# Reading a Nanobody Interface, One Mutation at a Time

## The site and the starting nanobody

The chemical problem here is a surface that offers small handholds. The target, a phage tail assembly chaperone-like domain-containing protein from Sphaerotilaceae, presents mostly modest nonpolar side chains (Ala10, Val11, Val37, Val52) beside a strand whose backbone is open to hydrogen bonding at Ala38. Polar features are scattered among them: the tyrosine Tyr8, the acid Asp40, and the exposed backbone of several loops. A binder has to cover the greasy patches without stranding its own polar groups.

Target sequence: MNKTWLFYDAVSGVFRPGSMSLPDEQTVADNTPPGHVATDMDADPWTQRMDVATGLLVPYQRPAVLQVLDAPTARAKRDELLAACDWVVTRAYERGQPVPADWATYRQALRDWPSQPGWPDAPLPSPPPAP

The binder is a nanobody, numbered sequentially along the chain shown. Its CDR3 does most of the work: Ile102 sits among Trp5, Glu25, Val28, Ala29 and Ala38 of the target, while Arg105 forms a salt bridge with Asp40.

Starting nanobody sequence: QVQLQESGGGLVQAGGSLRLSCAASGRTFSLFGMGWFRQAPGKEREFVTAITLIGGVTNYADSVKGRFTISRDNAKNTAYLQMNSLKPEDTAVYYCAGFRRIYTRSDGPYAYWGQGTQVTVSS

Structure prediction before any mutation:
């Protein structure tokens, strides 16, 4: 059975934004970039990094200049973020209420992100605070 | 399997120096790096320093920067911790740890641990 593997820089702890579904340790070793560590930890490469000193995941805001330049990966991340807040739309519908304005704005910003100048280097939209 | 053995601990006066060694044996080609943690009585274990065995990249906890230096001798599969300007708050059991290039969530990055060596800094 394949596991999903992430790769982080052994010095900085910064994750590469992509993942790989790989069947065994030898295939993982063959696909681990130089200077990187492979792990199957459940991490979000966009909002977390590895604290290499402790082995713990810590919050990380990826700078715009370090954003992934790969359009398919950026689009997949955008789709994931939309899905993660679909509950806001479903809850509003079940209650007979409009989607809250801040969440509607955020979701539209996500839909528009691929149209920003310099995509996929353009800054990732930030979600509103949780209620 | 990798085995780690610390040595060099002991009693030292404040302001003094001590050098710890950690010798690795067994399947040492599995190691990507080695490092040191410490634990004082009644406290949680804390990271001190680590070095990668390829490239020699080092990382230090803020509390020891400028006073402690980690180094390696790859021919002997040994990491060294030079501790200078020691303070009473450096008193702890010092554990050598080894980490690997590939690990799972159940294992964590530090897979191998030594038995520990006591360092006591008297005022």
């Amino acid at each position: 059975m394949n596991k999903t593997w992430l790769f982080y820089d052994a010095v900085s702890g910064v994750f590469r934004p992509g993942s790989m579904s790989l069947p065994d340790e030898q295939t993982v070793a063959d696909n681990t970039p130089p200077g990187h560590v492979a792990t199957d930890m459940d991490a979000d490469p966009w909002t977390q990094r590895m604290d290499v000193a402790t082995g713990l995941l810590v919050p990380y805001q990826r700078p715009a200049v370090l954003q992934v330049l790969d359009a398919p990966t950026a689009r997949a991340k955008r789709d994931e973020l939309l899905a993660a807040c679909d509950w806001v739309v479903t809850r509003a519908y079940e209650r007979g209420q409009p989607v809250p304005a801040d969440w509607a704005t955020y979701r539209q910003a996500l839909r528009d992100w691929p149209s920003q100048p310099g995509w996929p280097d353009a800054p990732l939209p930030s979600p509103p605070p949780a209620p | 399997q990798v085995q780690l053995q610390e040595s060099g601990g002991g009693l030292v006066q404040a302001g003094g120096s001590l050098r710890l060694s950690c010798a690795a044996s067994g399947r040492t080609f599995s190691l990507f790096g080695m490092g040191w943690f410490r634990q004082a009585p009644g406290k949680e274990r804390e990271f001190v320093t680590a070095i990668t065995l390829i490239g020699g990249v080092t990382n230090y906890a803020d509390s020891v920067k400028g006073r402690f230096t980690i180094s390696r001798d790859n021919a002997k599969n040994t990491a060294y911790l030079q501790m200078n300007s020691l303070k009473p708050e450096d008193t702890a059991v010092y554990y050598c740890a080894g980490f690997r290039r590939i690990y799972t969530r159940s294992d964590g990055p530090y897979a191998y641990w030594g038995q520990g060596t006591q360092v006591t800094v008297s005022s």

Structures and outcomes alike are computed, not measured: each effect on binding is inferred from how a structure prediction model scored the interface. Each mutant is compared with the baseline, meaning the best design so far.

## CDR2 and the far end of CDR3

The first mutant combines N59D in CDR2 with Y110K late in CDR3. In the baseline, Asn59 only grazes the target's Val52 and Ala53, while the side chain of Tyr110 hydrogen-bonds to the backbone of Val52. As far as predicted binding to the target goes, the pair is detrimental, and the baseline stays. The model does not settle either new side chain in a reliable position. Both mutations bring a charge to a largely nonpolar corner, which may be the cost, but the pair cannot be split into separate effects.

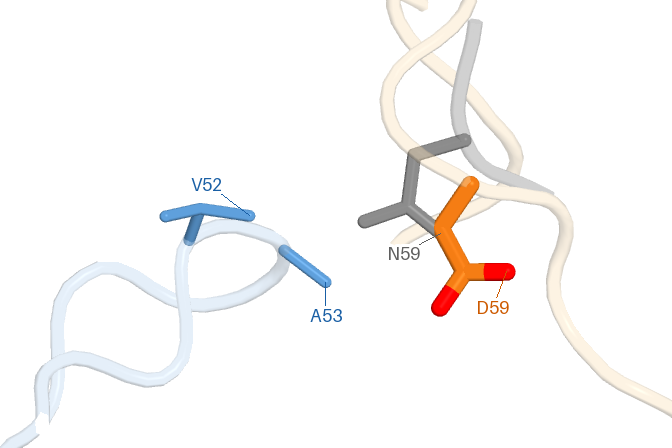
N59D in close-up, with the old side chain in gray, the new one in orange, and the target's Val52 and Ala53 in blue. Here and below, any dashes link polar atoms that lie close in one sampled model; the discussion ignores those that don't recur across predictions.

## CDR1 and the centre of CDR3

The next mutant carries F32P in CDR1 and Y103R in CDR3. Phe32 rests against the target's Ala10 and Val37. Tyr103 hydrogen-bonds to Tyr8, lies against Tyr8, Val37, Thr39 and Met41, and pairs through its backbone with Ala38 and Thr39. Per the run, F32P with Y103R appears to boost predicted binding by a wide margin, and the double mutant becomes the baseline. Pro32 now touches Ala10 and Gly35. Arg103 keeps the bond to Tyr8 and the backbone pairing, and adds contacts with Met50 and Gly55, including a side-chain hydrogen bond to the backbone of Gly55. That extra polar contact may help, though the two mutations arrive together.

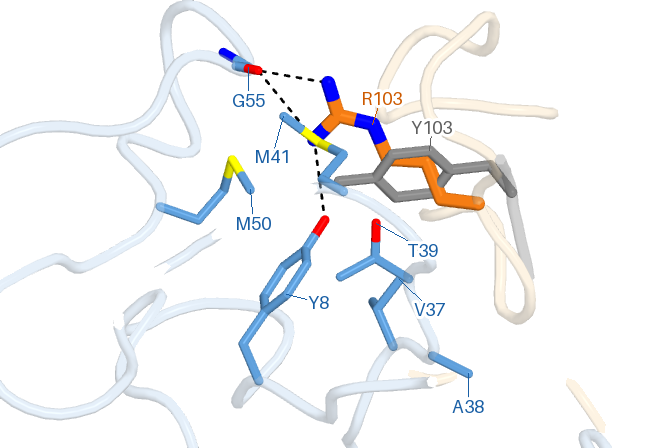
Y103R in close-up, with the target's Tyr8, Val37, Ala38, Thr39, Met41, Met50 and Gly55.

I102N changes the neighbouring residue. Ile102 nestles against the target's Trp5, Glu25, Val28 and Ala29. In this model, I102N appears to leave the binder much worse at binding the target, a large predicted loss, so Ile102 stays. Asparagine has no dependable placement here. The likely reason is polarity: an amide is a poor substitute for a nonpolar side chain in a mostly nonpolar pocket.

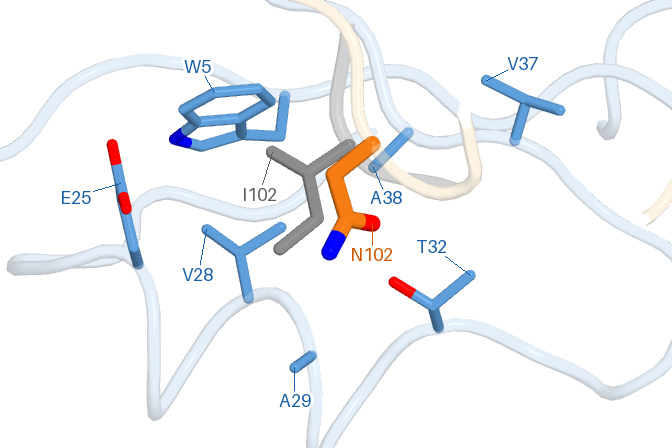
I102N in close-up, with the target's Trp5, Glu25, Val28, Ala29, Thr32, Val37 and Ala38.

## CDR2 beside Val11

V57L makes a nonpolar CDR2 side chain slightly larger. Val57 packs against the target's Asp9 and Val11. As far as predicted binding goes, V57L is roughly neutral, and the baseline is kept. Leu57 makes only glancing contact with the same two residues, and binder residues Ala50 and Phe99 lose their contact with Val11. The contacts alone would suggest a cost, and they don't explain why none appears.

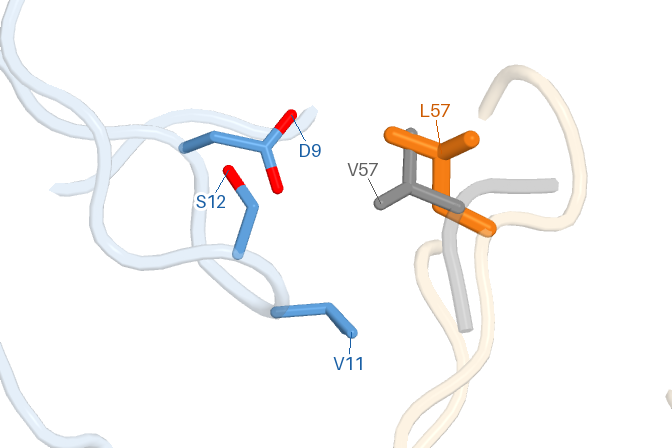
V57L in close-up, with the target's Asp9, Val11 and Ser12.

N59Y returns to position 59. In the present baseline, Asn59 packs on the target's Val11 and its side chain hydrogen-bonds to that residue's backbone. Per the run, N59Y appears to boost predicted binding, and it is carried forward. Tyr59 leaves Val11 and packs on Val52 instead. Elsewhere, Arg101 gives up its contacts with Thr32, and Arg103 no longer packs on Gly55. The gain may come from the larger aromatic surface set against Val52.

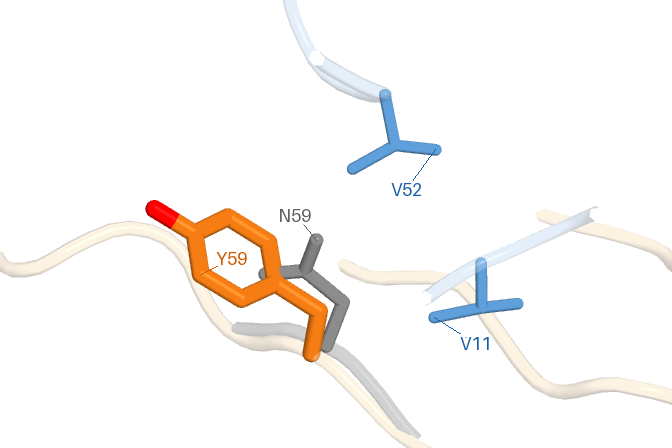
N59Y in close-up, with the target's Val11 and Val52.

## Where CDR2 meets the base of CDR3

Y59I and F99L are made together. Tyr59 covers the target's Val52, and Phe99, at the base of CDR3, touches Ala10, Val11 and Val52. In this model, the pair appears to leave the binder worse at binding the target, again as a prediction, and the baseline stands. Ile59 shifts to Val11 and Leu99 keeps only Ala10, while framework residue Phe47 also loses Val52. Reduced nonpolar cover over Val52 is a plausible reason, but the two mutations are not separated.

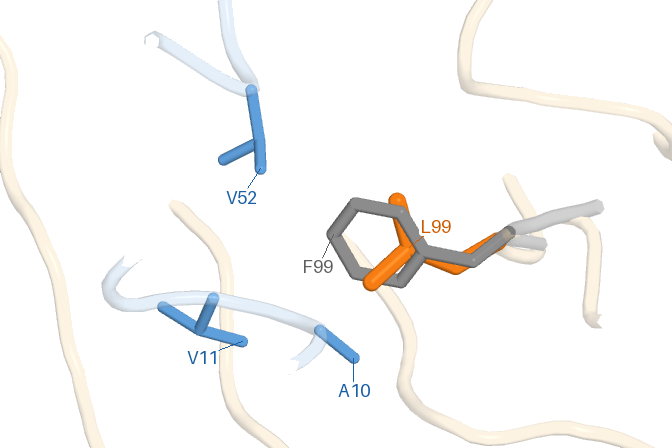
F99L in close-up, with the target's Ala10, Val11 and Val52.

T52S in CDR2 is paired with R101Y in CDR3. Thr52 packs on the target's Val11. Arg101 hydrogen-bonds through its side chain to the backbone of Ala29, and its own backbone pairs with Ala38. As far as predicted binding goes, the combination is strongly detrimental, and it is dropped. Yet Ser52 still touches Val11, and Tyr101 retains both hydrogen bonds while adding contact with Ala29 and Thr32. The listed contacts don't account for so large a drop, nor do they say which mutation causes it.

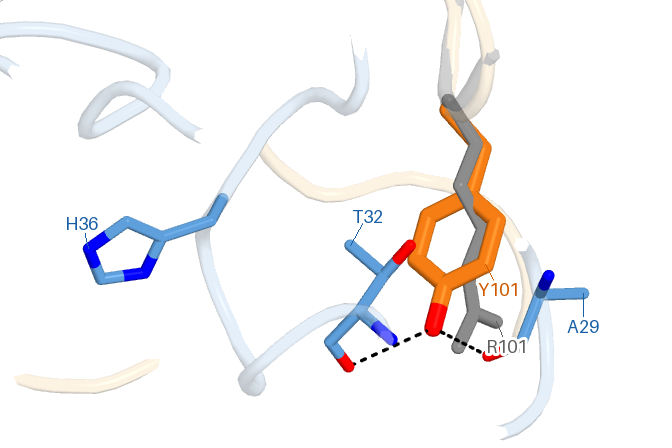
R101Y in close-up, with the target's Ala29, Thr32 and His36.

## The base of CDR3: positions 99 and 101

F99R puts a long, charged side chain where Phe99 meets the target's Ala10, Val11 and Val52. Per the run, F99R appears to compromise predicted binding severely, so Phe99 remains. The arginine cannot be placed with confidence. A positive charge among three small nonpolar side chains probably has too little to compensate it.

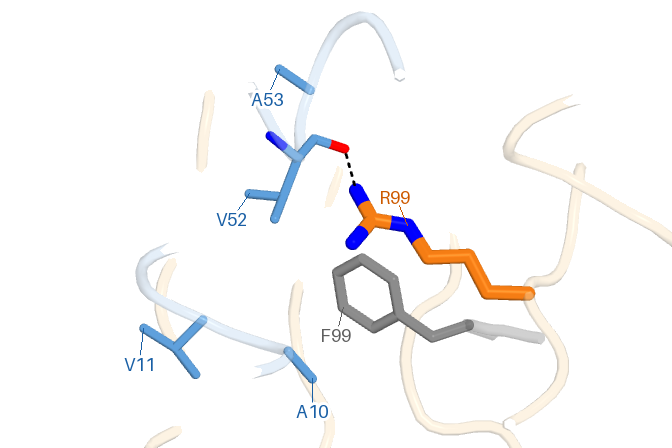
F99R in close-up, with the target's Ala10, Val11, Val52 and Ala53.

R101H tests position 101 by itself. Arg101 offers the side-chain hydrogen bond to the backbone of Ala29 and the backbone pairing with Ala38. In this model, R101H appears to leave the binder worse at binding the target; the predicted loss is plain, and the baseline is unchanged. His101 keeps the backbone pairing and packs on Ala29 and Thr32, but the side-chain hydrogen bond is gone. A polar ring may simply suit this spot poorly.

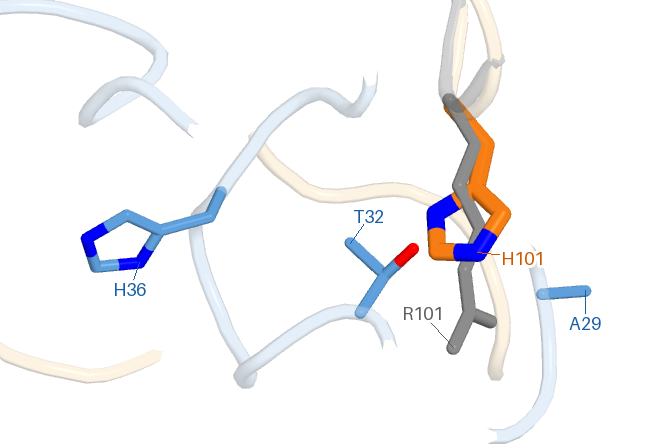
R101H in close-up, with the target's Ala29, Thr32 and His36.

F99S and R101S shorten both positions at once. Phe99 brings its contacts with the target's Ala10, Val11 and Val52, and Arg101 its bonds to Ala29 and Ala38. As far as predicted binding goes, the double mutation is highly detrimental, and it is discarded. Neither serine has a trustworthy position. Serine is small and polar, so it can offer little nonpolar cover, though the loss cannot be divided between the two sites.

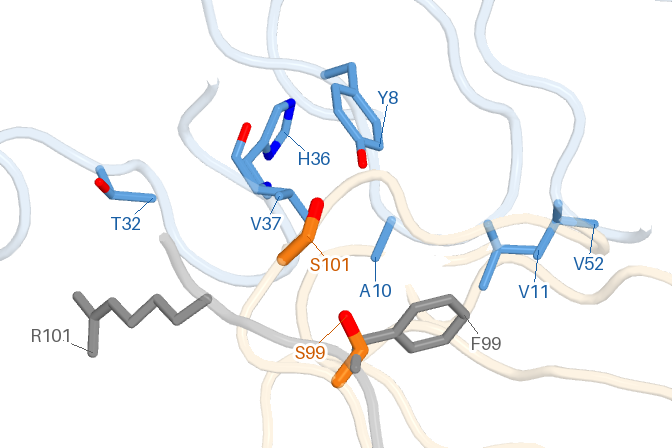
F99S and R101S in close-up, with the target's Tyr8, Ala10, Val11, Thr32, His36, Val37 and Val52.

F99Y is far gentler on paper, since it keeps the aromatic ring and adds a hydroxyl. The residue it replaces still touches Ala10, Val11 and Val52 of the target. Per the run, F99Y appears to compromise predicted binding badly, and Phe99 stays. The model gives no firm placement for Tyr99. The added polar group may be unwelcome in nonpolar surroundings.

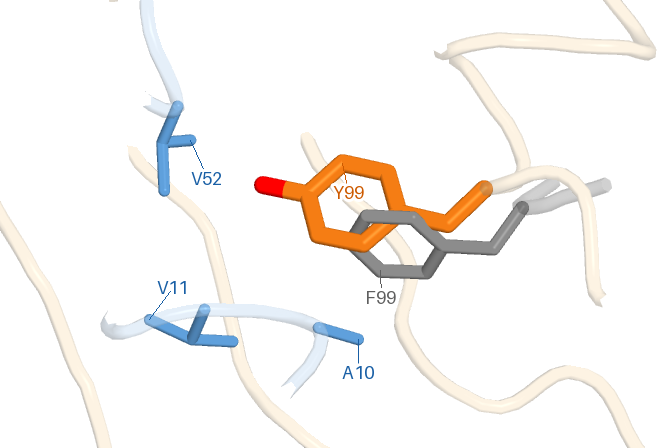
F99Y in close-up, with the target's Ala10, Val11 and Val52.

R101L removes the charge at 101, and with it the side chain that hydrogen-bonds to the backbone of the target's Ala29. In this model, R101L appears to leave the binder better at binding the target, a predicted gain that makes it the new baseline. Leu101 packs on Ala29 and Thr32 and keeps the backbone pairing with Ala38. A flexible, nonpolar side chain may fit this surface better than either the charged arginine or the histidine ring.

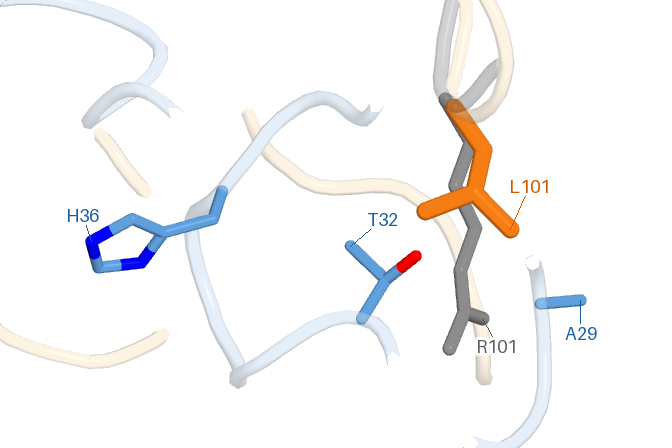
R101L in close-up, with the target's Ala29, Thr32 and His36.

## The centre of CDR3 again, and its neighbours

R103Y puts the starting residue back into the current baseline. Arg103 hydrogen-bonds through its side chain to the target's Tyr8 and to the backbone of Gly55, and its backbone pairs with Ala38 and Thr39. As far as predicted binding goes, R103Y is severely detrimental, and Arg103 is retained. The tyrosine has no well-defined pose. This single change shows that arginine matters here in its own right, perhaps because its long, polar side chain serves both Tyr8 and Gly55.

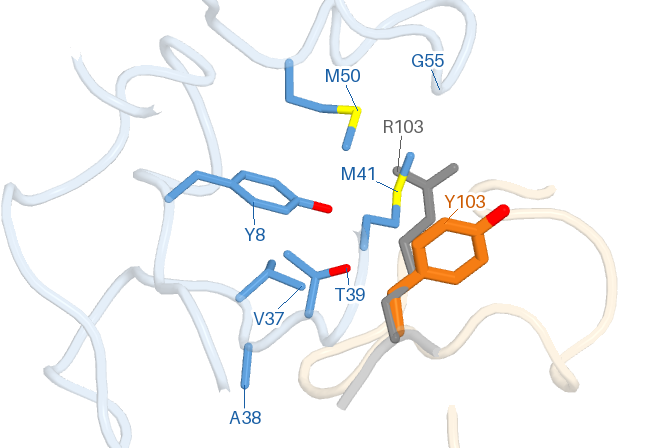
R103Y in close-up, with the target's Tyr8, Val37, Ala38, Thr39, Met41, Met50 and Gly55.

L101F keeps position 101 nonpolar but makes it aromatic. Leu101 packs on the target's Ala29 and Thr32 and pairs with Ala38 through its backbone. Per the run, L101F appears to compromise predicted binding by a large margin, so the leucine stays. Phe101 makes the same contacts; the only listed loss is Pro32's touch on Val37. A bulky, rigid ring may sit badly here, but the contacts don't explain the size of the effect.

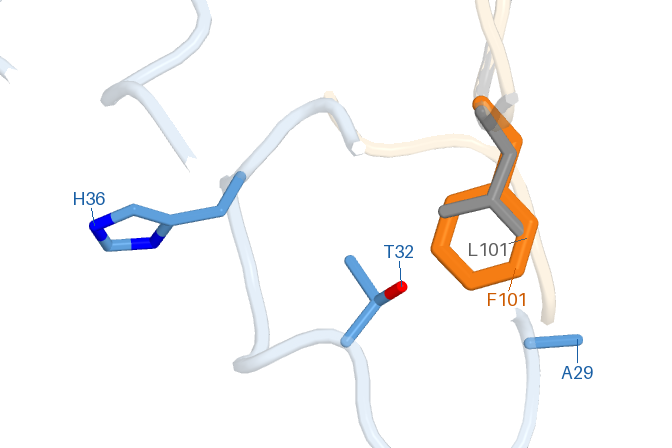
L101F in close-up, with the target's Ala29, Thr32 and His36.

F99L, seen earlier beside Y59I, now stands alone. Phe99 packs on the target's Ala10, Val11 and Val52. In this model, F99L appears to leave the binder no better or worse at binding the target, to a close approximation, and this predicted tie leaves the baseline in place. Leu99 keeps Ala10 and Val52 but loses Val11, while Pro32 and Thr52 gain contact with Ala10. Leucine is also nonpolar, which may be why it is tolerated.

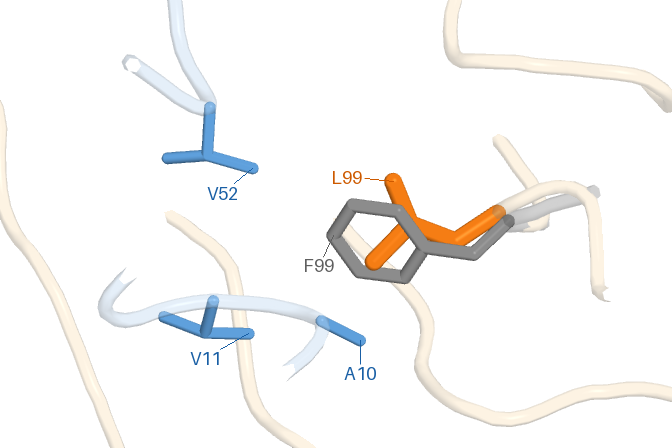
F99L in close-up, with the target's Ala10, Val11 and Val52.

R103S trims the central arginine to a short side chain, putting at risk its hydrogen bonds to the target's Tyr8 and the backbone of Gly55. As far as predicted binding goes, R103S is profoundly detrimental, and it is rejected. The model finds no convincing pose for Ser103. Serine is polar but probably too short to replace what arginine reaches.

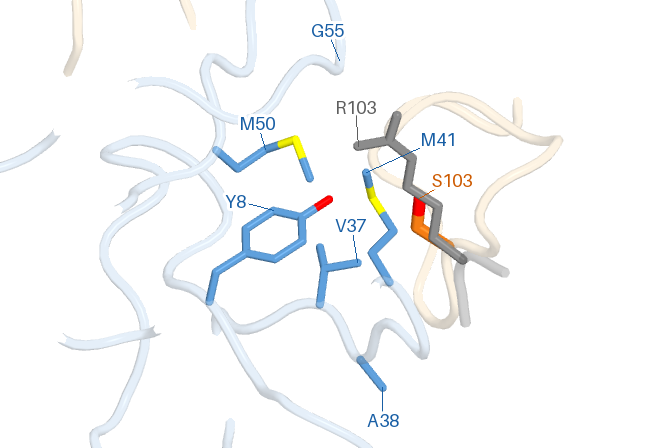
R103S in close-up, with the target's Tyr8, Val37, Ala38, Met41, Met50 and Gly55.

G33A and T52S are made together. Gly33, in CDR1, has no steady contact with the target, while Thr52 packs on Val11 and Gly35. Per the run, the pair appears to be about neutral for predicted binding, and the baseline does not change. Ala33 just brushes Ala10 and Val11, and Ser52 keeps Val11 but not Gly35. Both are small changes in size, which may be why little moves.

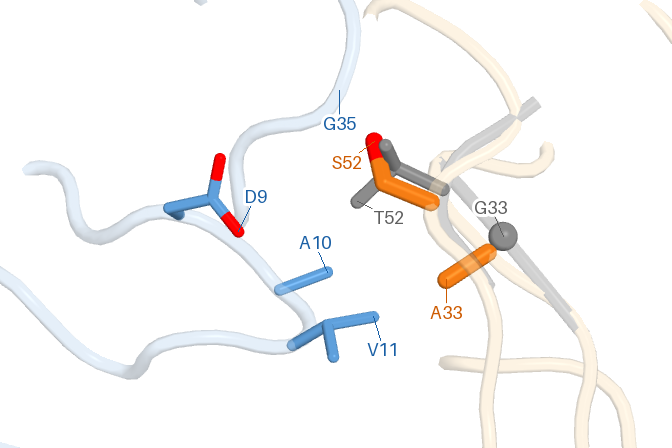
G33A and T52S in close-up, with the target's Asp9, Ala10, Val11 and Gly35.

## The assembled interface

The best design is the R101L mutant, which carries F32P, N59Y, R101L and Y103R relative to the start. It is predicted to bind far better than the starting nanobody, and its modelled interface is confident.

Final nanobody sequence: QVQLQESGGGLVQAGGSLRLSCAASGRTFSLPGMGWFRQAPGKEREFVTAITLIGGVTYYADSVKGRFTISRDNAKNTAYLQMNSLKPEDTAVYYCAGFRLIRTRSDGPYAYWGQGTQVTVSS

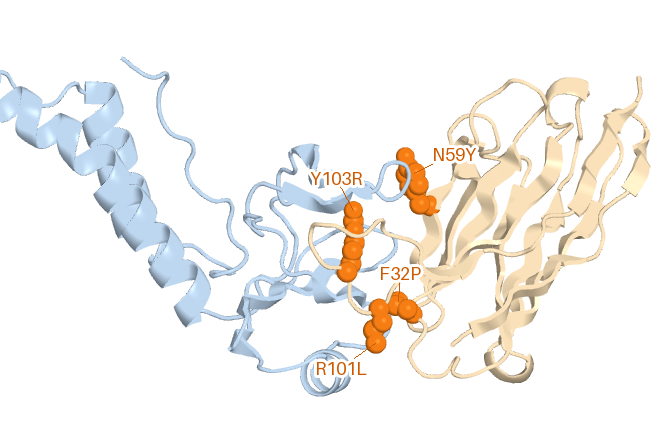
The whole final complex, with the target in pale blue, the binder in pale orange, and the side chains that differ from the start as orange spheres.

## What this target wants from a binder

The predictions favor a CDR3 that changes character residue by residue. Position 99 wants a nonpolar side chain against Ala10, Val11 and Val52: phenylalanine and leucine score about alike, while arginine and tyrosine are heavily penalized. Position 101 favors leucine against Ala29 and Thr32. Histidine and phenylalanine fare worse there, as does tyrosine in a double mutant. Position 102 favors isoleucine over asparagine in the pocket around Trp5. Position 103 favors arginine, which reaches Tyr8 and Gly55; neither tyrosine nor serine replaces it.

In CDR2, tyrosine at 59 is favored over asparagine for covering Val52, while position 57 accepts valine or leucine. Proline at 32 belongs to the best design, but its own contribution is never isolated. Arg105, with its salt bridge to Asp40, is never varied, so keeping it is a sensible default, not a tested lesson. Above all, the predictions advise against placing polar or charged side chains in the nonpolar patches, and against assuming that a familiar-looking contact guarantees a good score.